# Substitutions in a minibinder against beta-hydroxyacyl-ACP dehydratase

The target is beta-hydroxyacyl-ACP dehydratase from *Rhodovarius*.

Target sequence: MILERFSMLDRIVAHDAETLTAEATLPLESPVFEGHFPGFPILPGVLMIETMAQAGGWLMVSRLAFERMPLLAKVGEAKMRGMLRPGDAVTIEAKLVHDGSGYAVLAGRIRDAAGKPVADAEYTLRTLPFPEESLRALVRARGTELGLP

Starting binder: MLTREEAIEIAELSLRSFLSLAGLKSSDFEISSYIKNGSYYIDLENDNGRWRLIYRYDDDEFYVEFRR

Here is the predicted structure of the unmutated complex.
């Protein structure tokens, strides 16, 4: 996880047509933690939502065989059940709730190293054509780096 | 129906997801944003061209354009 680049996932460890599981470890140091909060560094809730949405994005890219790219369109109900601190290891889960025409509704969850839920959200991704092949190639290369076949 | 503020927040999250999906960094671009005709525009420009993400408040619609 590279917070200042919003690269939230370290690896994709499992996926099928309707689910994806990723892993990440929070960095020990980041400008994000310096401001949130001094003396008590925790991952902001908005970055937990970002993390879940990136996992859902990879589920949809994989499901759609890299033919369309996902963009976050809506955040529905979101619950922050715990705090994440520098160095924490997490599992991120995405589940397809509804596959529509040009969009998908997903359920996301973050679990701590003990498997306890830390956050969950429902969100909607739009799925759009790639505006050019060079972008599709970058996305495919990034997917390979994360462990997508 | 989103408020203007909510739409801007979603657009910023979507920008980060877009860059992350492509393995790109915000520091690789000159980034500007503005509101025009009920839409929030984010322009990303570098030596290769311009990406434009457009978020329409009323329809939850997204468009991505590329210009060389």
């Amino acid at each position: 996880m590279i917070l200042e680049r919003f690269s939230m996932l370290d690896r994709i460890v499992a996926h099928d047509a309707e689910t994806l599981t990723a892993e990440a470890t929070l960095p020990l140091e980041s400008p994000v933690f310096e401001g949130h909060f001094p003396g008590f560094p925790i991952l902001p809730g908005v970055l937990m939502i970002e993390t879940m949405a990136q996992a859902g994005g990879w589920l949809m890219v994989s499901r759609l065989a890299f033919e369309r790219m996902p963009l976050l369109a809506k955040v529905g109900e979101a619950k922050m059940r715990g705090m994440l601190r520098p160095g924490d290891a997490v599992t991120i889960e995405a589940k397809l709730v509804h596959d529509g025409s040009g969009y998908a509704v997903l359920a996301g969850r973050i679990r701590d190293a003990a498997g306890k839920p830390v956050a969950d959200a429902e969100y909607t991704l739009r799925t759009l054509p790639f505006p050019e092949e060079s972008l599709r190639a970058l996305v495919r290369a990034r997917g390979t780096e994360l462990g997508l076949p | 129906m989103l408020t203007r503020e909510e739409a801007i927040e979603i657009a910023e999250l979507s920008l980060r997801s877009f860059l992350s999906l492509a393995g790109l960094k915000s520091s690789d671009f000159e980034i500007s944003s503005y509101i025009k005709n009920g839409s929030y525009y984010i322009d990303l420009e570098n030596d290769n061209g311009r990406w434009r993400l457009i978020y329409r408040y009323d329809d939850d619609e997204f468009y991505v354009e590329f210009r060389r």

All structures and changes in binding are computed predictions, not laboratory measurements.

## Round 1: E61Q

Binder E61, in a loop, forms a salt bridge with target R126. Replacing it with glutamine is predicted to weaken binding greatly. Q61 still touches R126 and hydrogen-bonds to it, so the missing negative charge is the likely cause.

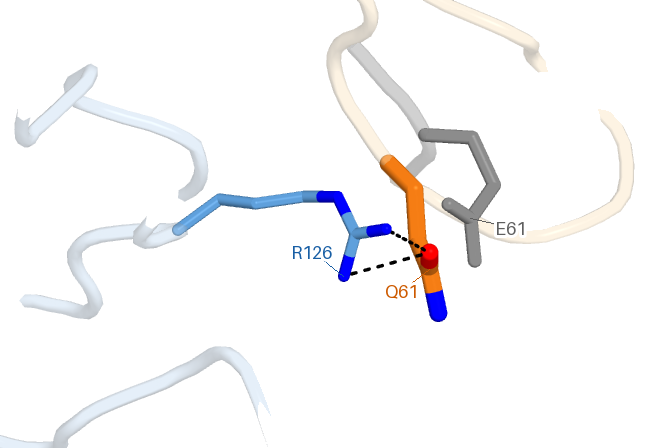
E61Q beside target R126, with the old side chain gray, the new one orange and target residues blue. The close-ups each come from a single predicted structure, whose polar contacts are dashed; a bond that most other predictions lack is treated as absent in the text.

## Round 2: L21K

On binder helix 1, L21 nestles against target W58, V61, P70 and V139. Lysine here brings a large predicted loss. The variant cannot be placed reliably, but burying a charge among these nonpolar residues is probably costly.

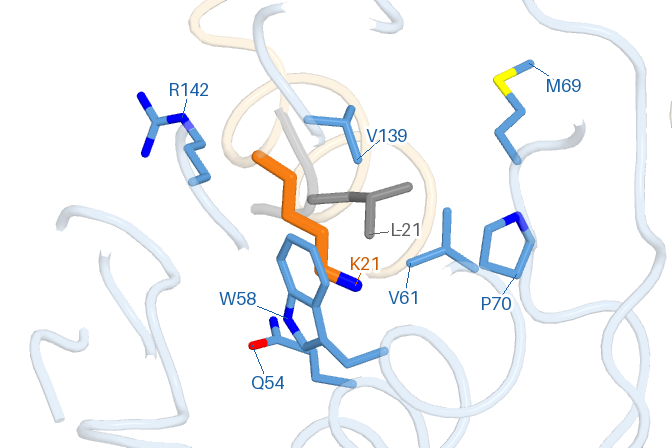
L21K with target W58, V61, P70 and V139.

## Round 3: F18Y

Binder F18, on the same helix, contacts target M69, L71 and L135. The tyrosine variant is predicted to bind far more weakly. Its position on the target is uncertain; the added hydroxyl may lack a partner in this hydrophobic patch.

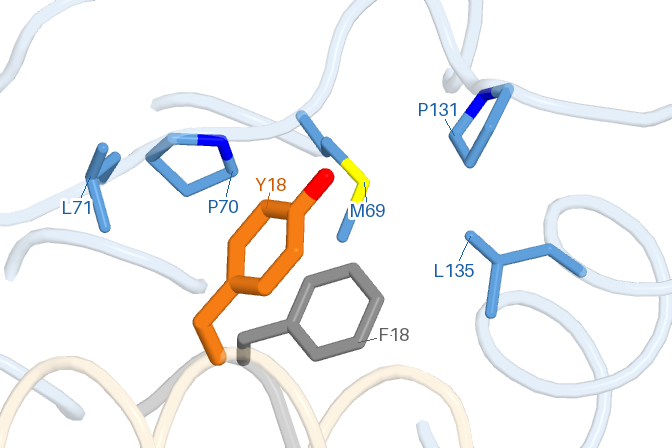
F18Y with target M69, L71 and L135.

## Round 4: W51Y

Binder W51, on strand 3, lies against target P131, E132 and L135. Tyrosine gives a predicted gain, and this variant replaces the starting design as the reference. Y51 keeps those neighbors and adds a hydrogen bond to E132. That bond plausibly explains the gain, although contacts elsewhere also shift.

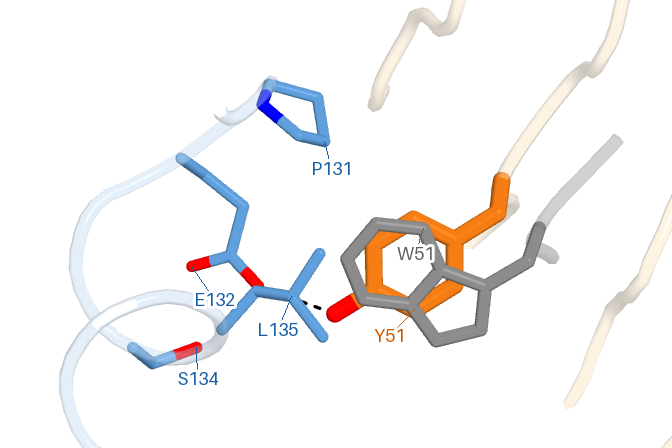
W51Y with target P131, E132 and L135.

## Round 5: L13F

In the reference, binder L13 on helix 1 touches target L72. With phenylalanine, the design is predicted to bind worse. F13 reaches target V75 as well as L72, so the contacts alone do not explain the loss.

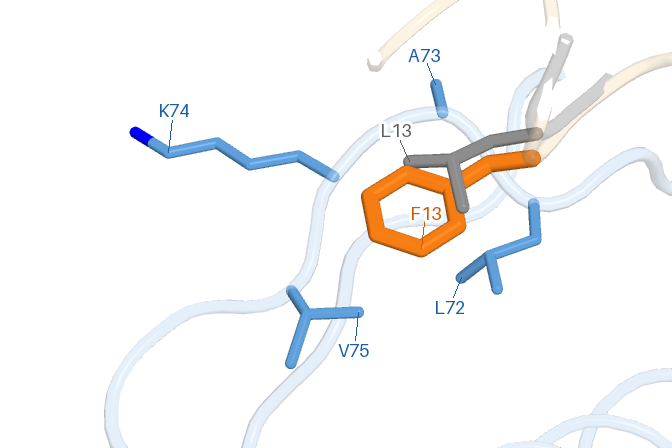
L13F with target L72 and V75.

## Round 6: G49R

Binder G49, on strand 3, makes no lasting contact with the target. Arginine is predicted to strengthen binding and joins the reference. R49 forms a salt bridge with target E132, hydrogen-bonds to S134 and rests against L138. The benefit likely comes from a long, positive side chain reaching surface that glycine leaves unused.

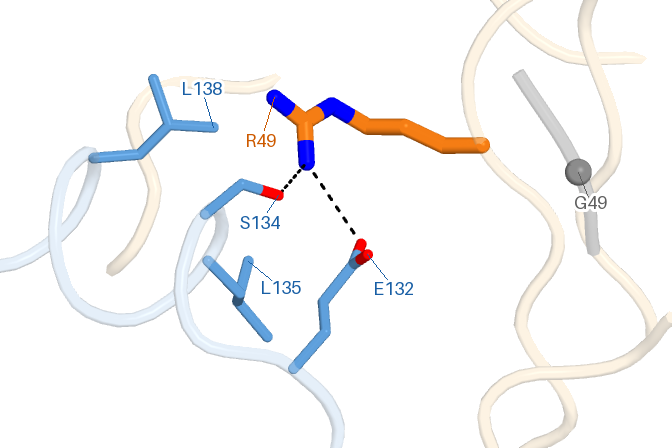
G49R with target E132, S134 and L138, the old binder superimposed on the new pose.

## Round 7: R68G

R68, the binder's last residue, has no consistent partner on the target. Changing it to glycine produces a predicted loss. G68 has no partner either, leaving the cause unclear.

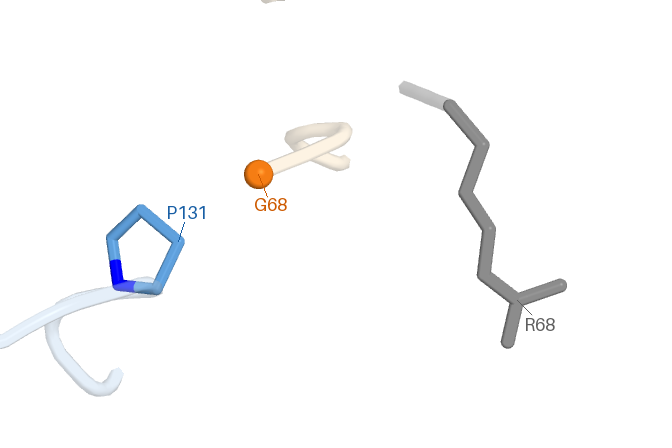
R68G near target P131, the old binder superimposed on the new pose.

## Round 8: L21M/F62L/V64I

Binder L21 now touches target W58, P70 and V139. Loop residue F62 covers target L71, L72 and A73, while V64 on strand 4 meets target M69, L71 and P131. The triple variant is predicted to bind more tightly and becomes the reference.

M21 spreads across target G57, W58, V61, M69 and P70. The backbone of L62 hydrogen-bonds to the target's A73 backbone and to R126, and I64 contacts target L71, A73, R126 and L128. Reshaping these nonpolar side chains may improve the fit, but no single substitution can take the credit.

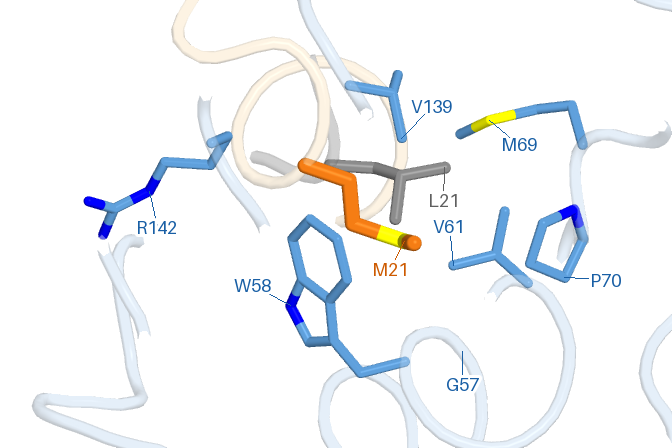
L21M with target G57, W58, V61, M69 and P70.

## Round 9: L13F/A22Q/R68F

Binder L13 contacts target V46, E50 and L72, and A22 on helix 1 grazes target L135, L138 and V139. In this reference, binder R68 touches target P131 and forms a salt bridge with E132. Together the substitutions cause a large predicted loss.

The binder shifts: F13 meets target F6, V46 and L47, Q22 meets target L135, and F68 lies against target M69, L71, L128 and P131. Added bulk and the lost salt bridge may both contribute.

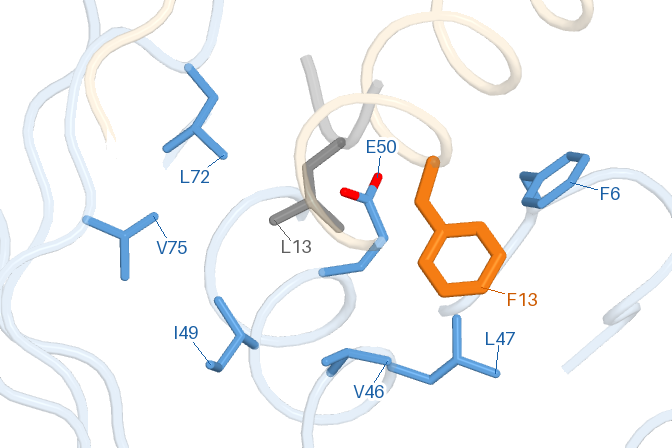
L13F with target F6, V46, L47, E50 and L72.

## Round 10: S14M/R16I/R68H

On binder helix 1, S14 hydrogen-bonds to the backbone of target L72 and R16 leans on target F6; the terminal R68 pairs with target E132. This combination is predicted to bind far worse. M14 only brushes target L71 and L72, I16 contacts target E50, and H68 disengages. Losing the hydrogen bond and the salt bridge probably matters, though their effects cannot be separated.

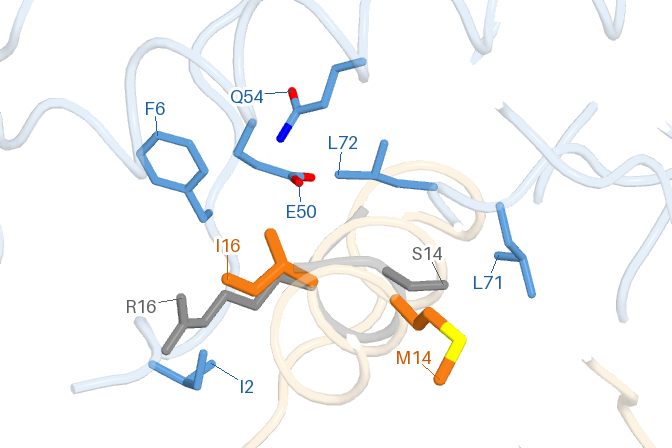
S14M/R16I with target F6, E50, L71 and L72.

## Round 11: K25E

Binder loop residue K25 sits against target R5, placing positive charges close together. Glutamate leaves predicted binding about the same, and the reference keeps lysine. E25 touches R5 without forming a salt bridge, which suggests that charge matters little here.

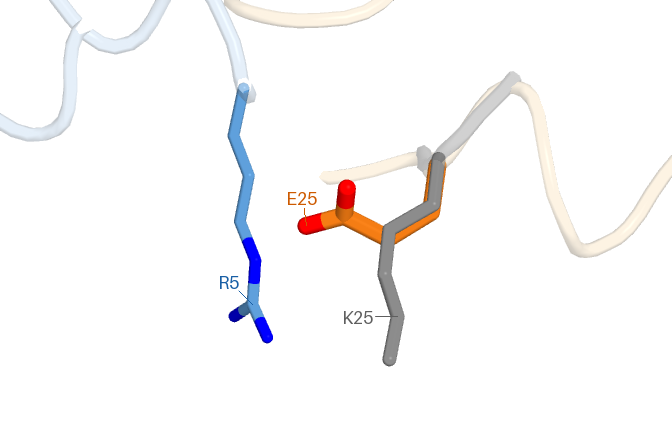
K25E beside target R5.

## Round 12: I10L

Binder I10, on helix 1, contacts target L72 and A73. Leucine makes little predicted difference and is not adopted. L10 retains only L72; a similarly sized nonpolar side chain apparently serves about as well.

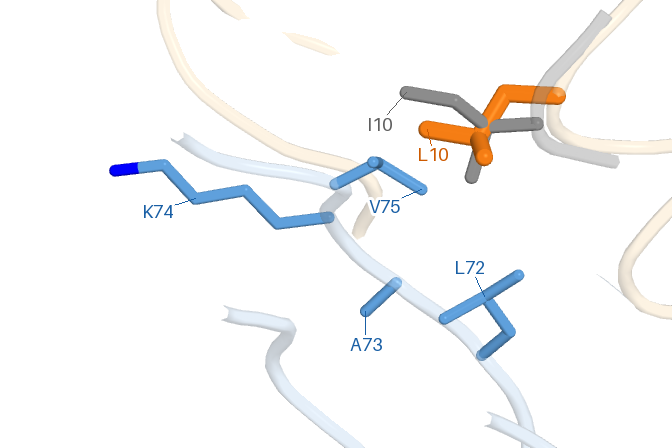
I10L with target L72 and A73.

## Round 13: S14E/Y63G/R68Y

Binder S14 bonds to the target's L72 backbone, Y63 on strand 4 skims target R126, and R68 pairs with target E132. Replacing all three is predicted to weaken binding sharply.

The binder moves, with E14 near the like charge of target E50, G63 out of contact and Y68 just reaching target P131. Repulsion, a more flexible strand and the missing salt bridge are all possible causes.

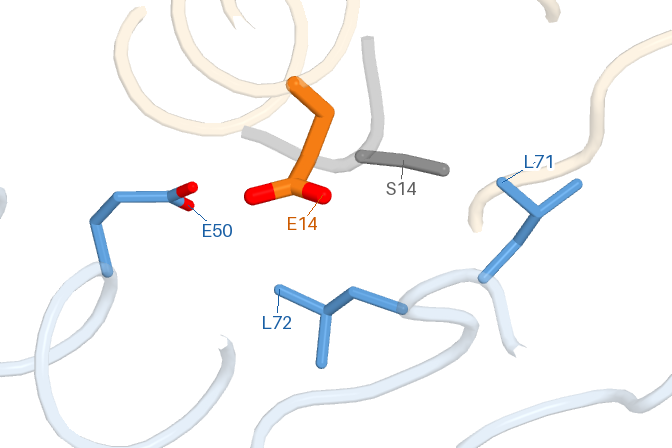
S14E with target E50, L71 and L72.

## Round 14: L13N/A22G/L62Y

Binder L13 rests on target V46, E50 and L72, A22 lightly touches target L135, L138 and V139, and L62 bonds to target A73 and R126. The result is a large predicted loss.

N13 and G22 scarcely reach the target, and Y62 keeps the bond to R126 but loses A73. Reduced nonpolar contact, the lost backbone bond and a helix loosened by glycine could each play a part.

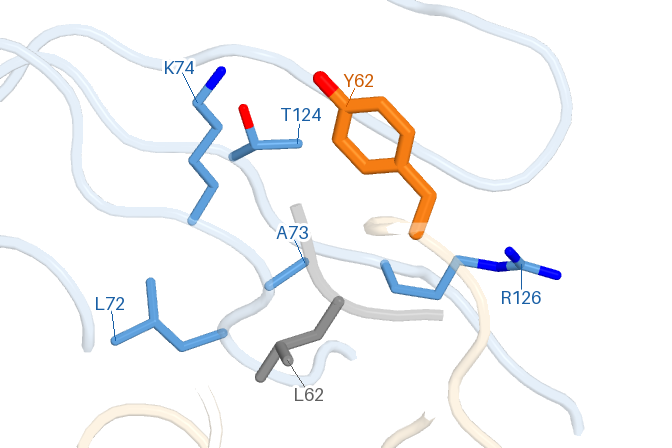
L62Y with target L72, A73 and R126.

## Round 15: M21Y

Binder M21 lies among target G57, W58, V61, M69 and P70. With tyrosine, predicted binding is essentially unchanged, so methionine stays. Y21 contacts target Q54, G57, W58, P70 and V139 and hydrogen-bonds to the backbone of A53. The site seems to accept varied uncharged side chains, including one whose hydroxyl finds a partner.

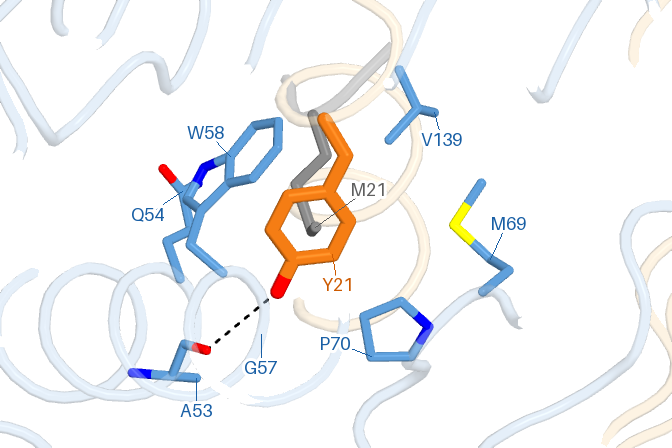
M21Y with target A53, Q54, W58 and P70.

## Round 16: S14Y

Binder S14, hydrogen-bonded to the backbone of target L72, is now replaced on its own. The tyrosine variant is predicted to bind much more weakly. Y14 touches target L71 and L72 but lacks the bond, and binder I10 and S17 lose contacts too. A small polar residue probably lets the helix sit close to the target.

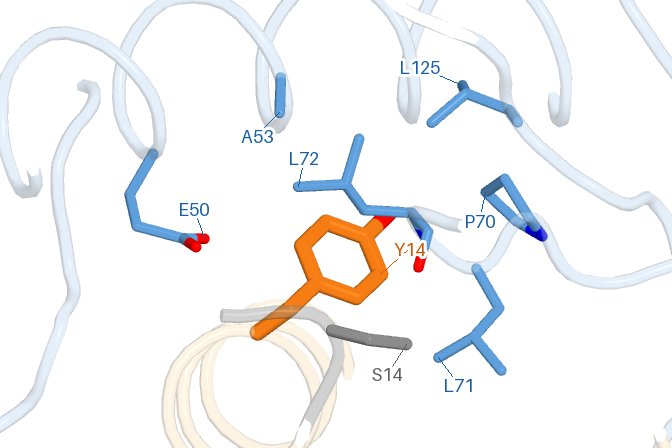
S14Y with target E50, L71 and L72.

## What the target wants from a binder

The best design is the reference from round 8, carrying L21M/G49R/W51Y/F62L/V64I. It is predicted to bind far better than the start, with a confidently modelled interface.

Final binder: MLTREEAIEIAELSLRSFLSMAGLKSSDFEISSYIKNGSYYIDLENDNRRYRLIYRYDDDELYIEFRR

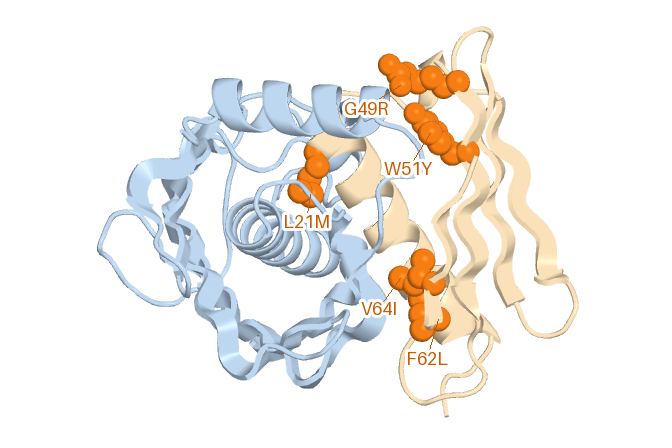
The final complex, with the target pale blue, the binder pale orange and side chains that differ from the start as orange spheres.

Along binder helix 1, the predictions favor aliphatic residues at 10 and 13, serine at 14 for the target's L72 backbone, and phenylalanine at 18 against target M69 and L135. Position 21 suits a sizable uncharged residue, such as methionine or tyrosine, beside target W58.

On the binder's strands and loops, they favor R49, Y51 and R68 around target E132, and a negative charge at 61 opposite target R126. Nonpolar L62 and I64 fit near target A73, though their support comes only in combination with M21.

The predictions argue against lysine at 21, tyrosine at 14 or 18, phenylalanine at 13, glutamine at 61 and glycine at 68, each of which brings a computed loss on its own.